The target was Fdx8, a ferredoxin from Sorangium cellulosum. The binder, an antibody Fv, was aimed at a site made mostly of loops, where cysteines and hydrophobic side chains lay among acidic ones.

Target sequence: MAYVIAEPCVATCDTACVPVCPVDCIHGPLAADEISRIPEGERKTRLAGLQLYIDPESCICCGACENECPVGAIFDEDELPAEWQRYREINARFFDDRAKERAPEET

Starting design: VH: QVQLVQSGAEVKKPGASVKVSCKASGYTSTTYIMNWVRQATGQGLEWMGWINPKKGKTGYAQKFQGRVTMTRNTSISTAYMELSSLRSEDTAVYYCARFALTGSILYFDYWGQGTTVTVSS VL: QSVLTQPPSVSAAPGQKVTISCSGSSSNIGKNGVSWYQQLPGTAPKLLIYDNNRPSSGIPDRFSGSKSGTSATLGITGLQTGDEADYYCGTLIKSPGLTGVFGGGTKLTVL

Computed backbone of the complex, before any changes:
């Protein structure tokens, strides 16, 4: 049971959700301040295929992050659109020790 | 006015379970996380765990994993803590305490009055 | 042994000042806000200070807090006999899972 960051975050990574998480469970492949410093003209290239992720084991289900996302990328998992159900596992895998330590096997 | 009102004192034998309640009033209970903290006589405060009353999600201190269960009934704004397999060292005052979900700054702003649990043969 | 270390007791005369220390680590109070709680005899704890130095509603300005690195301090000036209590520092560690920790407590005696 957690909130999930879905497809509108991919290649966007606004980061407004990060500072409002009361338990600091939102992370990405780069630090939030590093992402915010990417020049506008480089963002599409440097963030291609990247998103921010919510750790489902640490999430306390408060919903503060959903309210702050300007592109509407964050959902209660019970309200996650059908076309984005795969993002549950995508968020969780980022925090899996194997996913954090190795590249995915098939992608 | 915020109030956290706990159930009355309990006397239990070793091996029994106890369930303590904490009724919240004066605020929207789903905007706060409820926590349980205990204090043995003459000892310090010991944090036990938390429950999100809206979603029912919990987290427990490692020391109490397997013995503690936290639940809630949102229709009556009441949180519960149940501790099983009681021992004499579980004799303590048990407090509920809340923290707010607004912002990233966490602290216990209101506490219940405490529930004395005595475990003796 | 407590994760946060406090002196077991402190004392001072009425009208004087006392400080109570709280020593932790980079993983707890080094990156999370410190709160202070007063527990008068026979009562529940009461919030005095949150986020290192912010007074709770209704707390007199003679109670103050500070934090430097991994060490926090509660200051009480103009001591009154009604300030005799146990004082606890505490914090909430946010990751890998939410965890509350308290200091061992400090008994203040006003002589």
């Amino acid at each position: 049971m957690a909130y999930v960051i879905a497809e509108p975050c991919v290649a966007t990574c606004d980061t407004a959700c990060v500072p409002v998480c009361p338990v600091d469970c939102i992370h990405g492949p780069l630090a939030a301040d590093e992402i915010s410093r990417i020049p506008e003209g480089e963002r599409k290239t440097r963030l291609a295929g990247l998103q921010l992720y919510i750790d489902p084991e640490s999430c306390i289900c408060c919903g503060a992050c959903e309210n702050e996302c300007p592109v509407g990328a964050i959902f209660d998992e019970d309200e996650l659109p059908a076309e984005w159900q795969r993002y549950r596992e995508i968020n969780a895998r980022f925090f899996d020790d194997r996913a954090k330590e190795r590249a995915p096997e098939e992608t | 006015q915020v109030q956290l009102v706990q159930s009355g004192a309990e006397v239990k034998k070793p091996g029994a379970s106890v369930k303590v309640s904490c009724k919240a009033s004066g605020y929207t209970s789903t905007t706060y996380i409820m926590n349980w903290v205990r204090q043995a006589t003459g000892q310090g405060l010991e944090w036990m765990g938390w429950i999100n009353p809206k979603k029912g999600k919990t987290g427990y201190a490692q020391k109490f994993q397997g013995r503690v269960t936290m639940t809630r009934n949102t229709s009556i704004s009441t949180a519960y803590m149940e501790l099983s397999s009681l021992r004499s060292e579980d004799t303590a005052v048990y407090y509920c305490a809340r923290f707010a979900l607004t912002g990233s700054i966490l602290y216990f702003d209101y506490w219940g009055q405490g529930t004395t649990v005595t475990v003796s043969s | 042994q407590s994760v946060l270390t406090q002196p077991p007791s402190v004392s001072a005369a009425p009208g004087q000042k006392v400080t109570i220390s709280c020593s932790g680590s980079s993983s707890n109070i080094g990156k999370n806000g410190v709160s202070w709680y007063q527990q008068l005899p026979g009562t529940a704890p009461k919030l005095l200070i949150y986020d290192n130095n912010r007074p709770s509603s209704g707390i007199p300005d003679r109670f103050s807090g500070s934090k430097s690195g991994t060490s926090a301090t509660l200051g009480i000036t103009g001591l009154q006999t009604g300030d005799e209590a146990d004082y606890y520092c505490g914090t909430l560690i946010k990751s890998p899972g939410l965890t509350g920790v308290f200091g061992g407590g400090t008994k203040l005696t006003v002589l």

All structures and binding effects described here were predicted, and none is an experimental result. Numbering runs sequentially along each chain. Binder residues always carry VH or VL, and the others belong to the target.

At the start, VH Ile33 and VH Trp50 rested against Ile60, while VH Asn52 and VH Lys57 hydrogen-bonded to the target backbone. VH Leu101 met Cys62, VH Leu106 met Pro22, and VL Leu98 met Val23. Salt bridges joined VH Lys55 to Asp76 and VL Lys94 to Asp24.

## Variant 1

VH I33F with VH N52M made predicted binding far weaker. The isoleucine had touched Ile60, and the asparagine had hydrogen-bonded to the backbone of Ile60 and Cys61. No reliable pose emerged, so crowding by the ring and loss of the amide's bonds were only possible explanations.

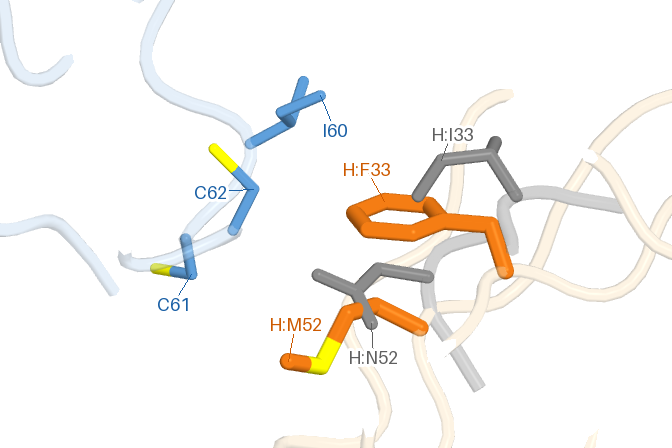
VH I33F and VH N52M near Ile60, Cys61 and Cys62, with old side chains gray, new ones orange and target residues blue. Throughout, dashed lines are the polar contacts of just the one model drawn; only those that persist from model to model count as bonds in the text.

## Variant 2

VH I33L and VH W50F left predicted binding essentially unchanged. Both new side chains lay against Ile60, as the old ones had, suggesting that this patch tolerated modest changes in hydrophobic shape. The start remained the working design.

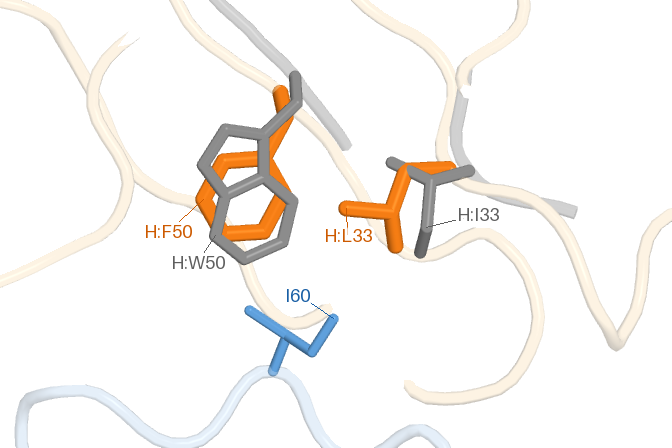
VH I33L and VH W50F beside Ile60.

## Variant 3

With VH M34I and VL S95Y, predicted binding was far stronger, and both entered the working design. The serine had made no lasting contact, whereas the tyrosine lay against Asp24, Cys25, His27, Asp55 and Ser58 and hydrogen-bonded to Asp55. A broad ring with a hydroxyl suits such a polar surface.

Elsewhere, VH Lys55 gained a salt bridge to Asp78, and VL Lys94 lost its bridge to Asp24. Neither residue at VH 34 engaged the target, so the tyrosine was the likelier cause, though it was not tested alone.

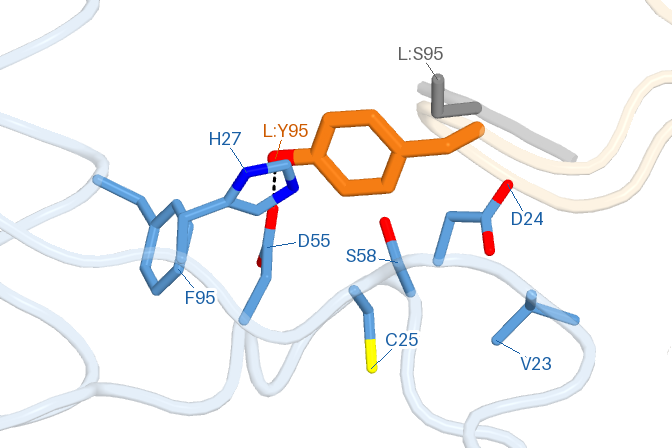
VL S95Y with Asp24, Cys25, His27, Asp55 and Ser58.

## Variant 4

VH T31M and VH S104G were predicted to stabilize the complex slightly and were carried forward. VH 31 had no persistent contact before or after. The serine had grazed Pro19, Cys21 and Pro22, and the glycine grazed Val20 as well. These faint contacts did not explain the gain.

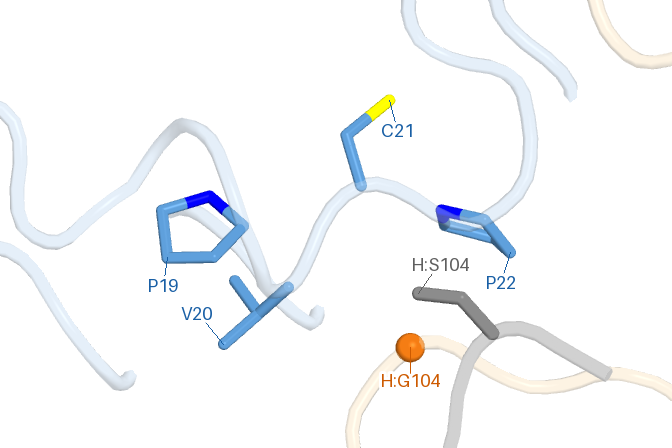
VH S104G beside Pro19, Val20, Cys21 and Pro22.

## Variant 5

Pairing VH T30S with VL R54K made little difference to predicted binding, and neither was kept. Both mutations were conservative, and neither position held a contact with the target before or after.

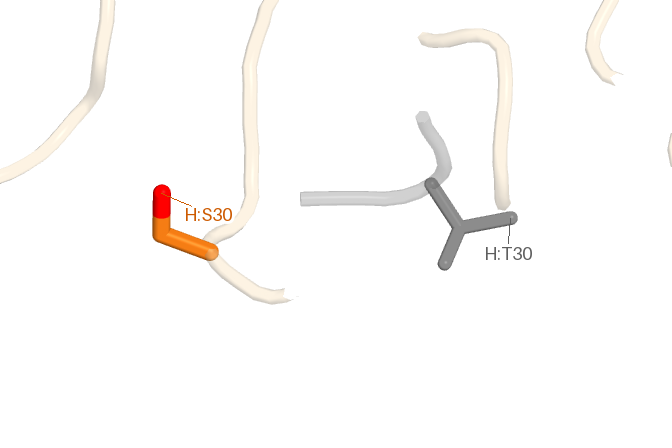
VH T30S, with the old binder laid onto the new pose and no target residue close enough to draw.

## Variant 6

VH K57W together with VL Y95N was predicted to destabilize the complex severely. The lysine had hydrogen-bonded to the backbone of Met1, Pro56 and Cys59, which a rigid tryptophan could hardly reproduce. Asparagine was probably too small to cover the tyrosine's patch. The variant could not be placed confidently, so both explanations remained inferences.

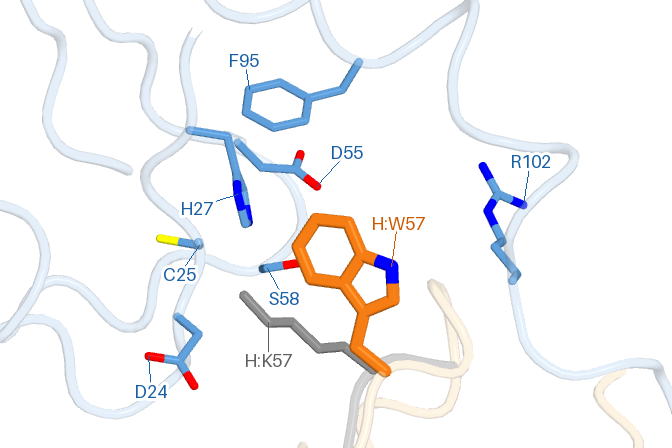
VH K57W, with the old binder laid onto the new pose and Asp24, Cys25, His27, Asp55 and Ser58 among the residues drawn.

## Variant 7

For VH W50S with VL K94L, predicted binding was much weaker. The tryptophan had covered Ile60, and the lysine had run along Pro22, Val23 and Asp24. Serine would offer little hydrophobic surface, and leucine no charge beside the aspartate, but there was no dependable structure to check either idea.

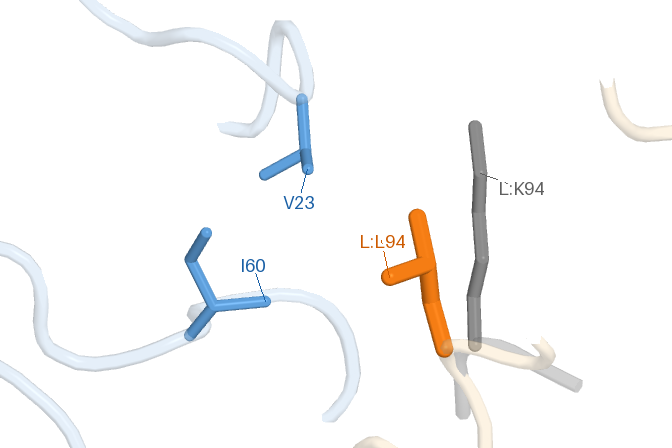
VL K94L, with the old binder superimposed on the new pose and Val23 and Ile60 drawn.

## Variant 8

VH K55H and VL Y95L gave far weaker predicted binding. The histidine replaced salt bridges to Asp76 and Asp78 with a hydrogen bond to Asp76. The leucine held none of the tyrosine's contacts, and the backbone of VL Pro96 lost its hydrogen bond to Ser58. New salt bridges from VH Lys54 and VL Lys94 apparently failed to compensate.

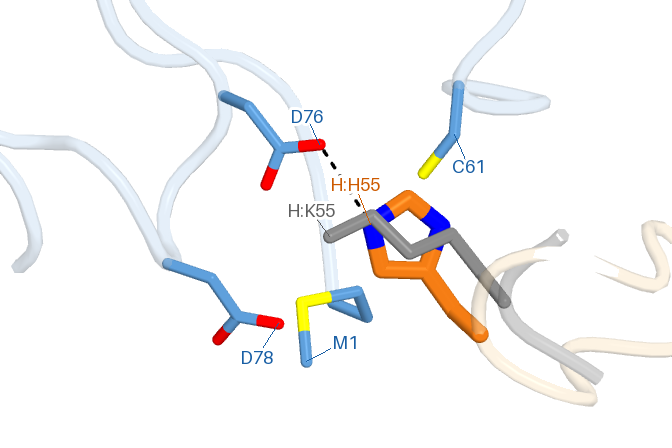
VH K55H with Met1, Cys61, Asp76 and Asp78.

## Variant 9

VL Y95L, this time with VL I93V, was predicted to destabilize the complex greatly. The leucine reached Asp24, Cys25 and His27 but lost Asp55 and Ser58, and the VL Pro96 hydrogen bond disappeared again. VL 93 made no regular contact in either form, which suggested that hydrophobic bulk was a poor substitute for the tyrosine's ring and hydroxyl.

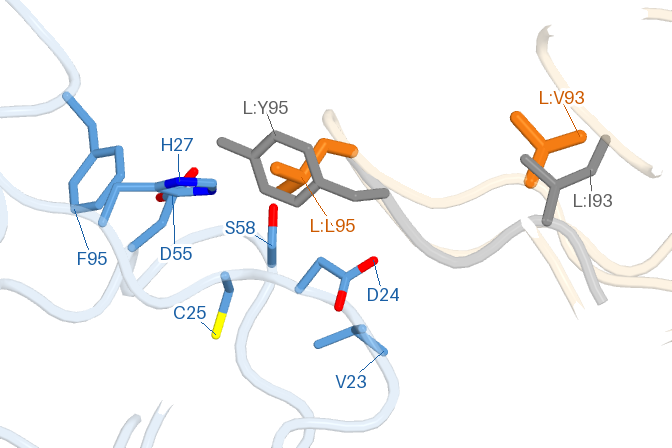
VL Y95L and VL I93V with Asp24, Cys25, His27, Asp55 and Ser58.

## Variant 10

After VH Y32L and VH P53V, predicted binding was stronger, and both joined the working design. Neither position touched the target consistently, before or after. Nearby, however, VH Met31 now met Cys62 and VH Lys55 met Met1. The mutations may have acted indirectly, by adjusting the first two VH binding loops.

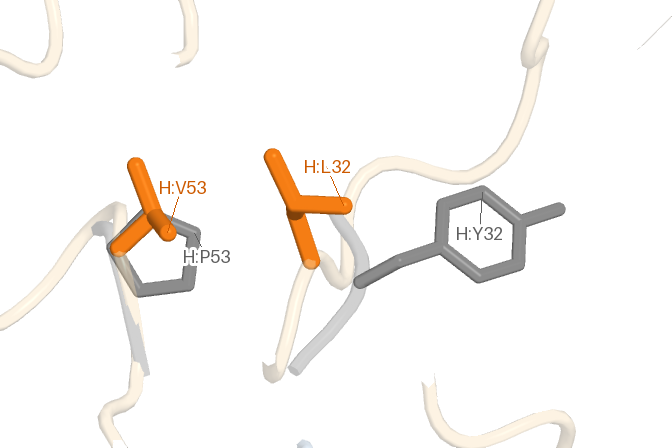
VH Y32L and VH P53V, with no target residue near enough to draw.

## Variant 11

VL K94Y plus VL L98W led to weaker predicted binding. Both kept the old contacts and added hydrogen bonds to the target backbone, at Pro22 and Ser58 respectively. Yet VL Tyr95 came away from Asp24, Cys25 and His27. The larger rings may have gained their contacts at the expense of a more valuable neighbor.

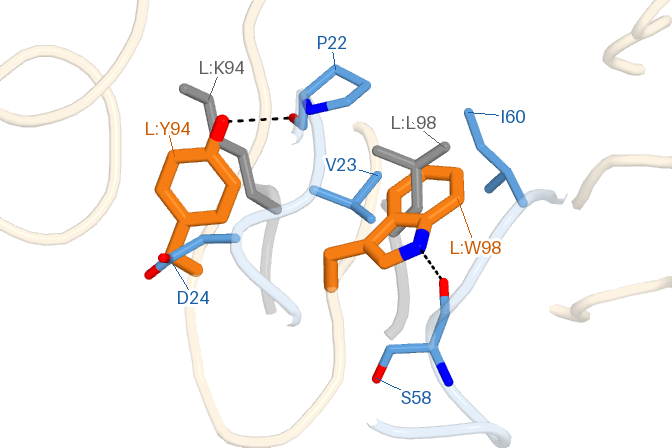
VL K94Y and VL L98W with Pro22, Val23, Asp24, Ser58 and Ile60.

## Variant 12

The mutations VL K94N and VL P96R were predicted to destabilize the complex. The asparagine traded the lysine's packing for hydrogen bonds to Ser58 and the Val23 backbone. The arginine formed a salt bridge with Glu57, while the proline's backbone bond to Ser58 was gone. VL Tyr95 again lost Asp24, Cys25 and His27, possibly outweighing the new polar contacts.

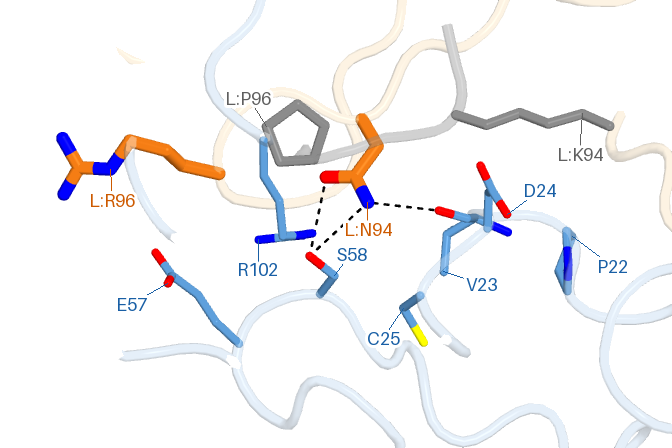
VL K94N and VL P96R with Pro22, Val23, Asp24, Glu57 and Ser58.

## Variant 13

VH M31T and VL Y95S restored two starting residues, and predicted binding was weaker. The threonine still touched Cys62 and added a hydrogen bond to its backbone, whereas the serine left the tyrosine's patch vacant. That pointed to VL 95 as the probable source of the loss.

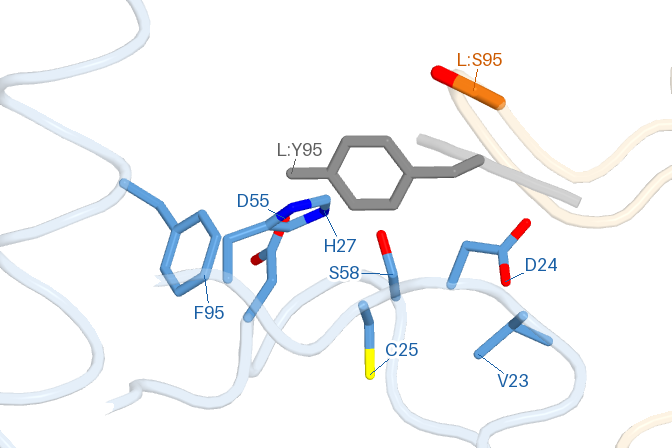
VL Y95S with Asp24, Cys25, His27, Asp55 and Ser58.

## Variant 14

With VH K55I and VL K94H, predicted binding became far weaker. The isoleucine stayed against Met1 and Cys61 but could not form salt bridges with Asp76 and Asp78. The histidine gained a bond to the Pro22 backbone and lost touch with Asp24. Removing positive charge beside two acidic patches was a plausible cause, though the two effects could not be separated.

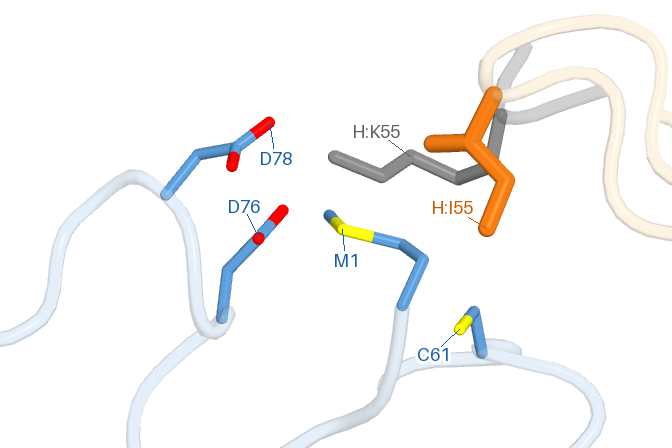
VH K55I with Met1, Cys61, Asp76 and Asp78.

## Variant 15

VH K55A and VH G103Y left predicted binding about the same and were not adopted. The alanine kept only Cys61, giving up Met1 and both salt bridges. The tyrosine settled against the helical Pro19 and Val20, where the glycine had made no stable contact. Either this new packing offset the loss, or the salt bridges mattered less than they had seemed to.

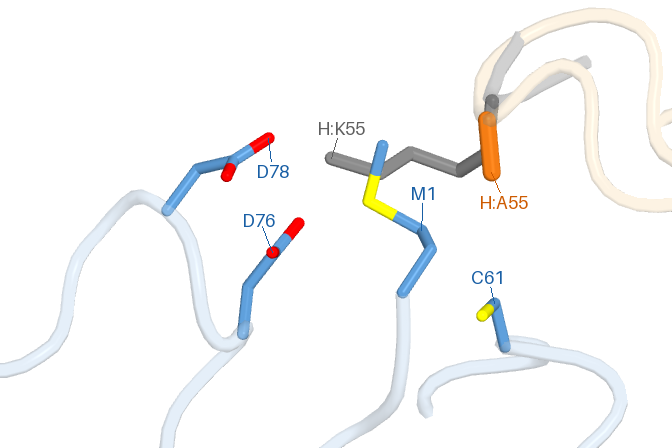
VH K55A with Met1, Cys61, Asp76 and Asp78.

## The final design and what the target favored

The best design was variant 10, carrying VH T31M, Y32L, M34I, P53V and S104G, along with VL S95Y. Its interface was modelled confidently, and its predicted binding was far stronger than that of the start.

Final design: VH: QVQLVQSGAEVKKPGASVKVSCKASGYTSTMLIINWVRQATGQGLEWMGWINVKKGKTGYAQKFQGRVTMTRNTSISTAYMELSSLRSEDTAVYYCARFALTGGILYFDYWGQGTTVTVSS VL: QSVLTQPPSVSAAPGQKVTISCSGSSSNIGKNGVSWYQQLPGTAPKLLIYDNNRPSSGIPDRFSGSKSGTSATLGITGLQTGDEADYYCGTLIKYPGLTGVFGGGTKLTVL

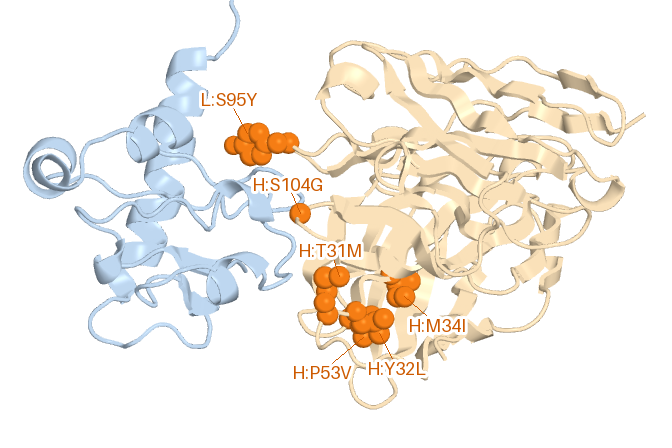
The whole final complex, with the target pale blue, the binder pale orange and side chains that differ from the start as orange spheres.

Because mutations came in pairs, the preferences at single positions were inferred. Most consistently, the predictions favored tyrosine at VL 95, with its ring against Asp24, Cys25 and His27 and a hydrogen bond to Asp55. Around Ile60 they favored an aliphatic residue at VH 33 and an aromatic one at VH 50, with VH Asn52 and VH Lys57 supplying hydrogen bonds to the target backbone. Hydrophobic side chains at VH 31, VH 101, VH 106 and VL 98 covered Cys62, Pro22 and Val23.

The predictions also favored keeping VL Lys94 and VL Pro96 on either side of the tyrosine. VH Lys55 suited Asp76 and Asp78, although alanine was tolerated there alongside VH Tyr103. The changes to avoid, on this computed evidence, were replacing VL Tyr95, altering its neighbors in ways that drew it off its patch, and making drastic changes in size or polarity around Ile60.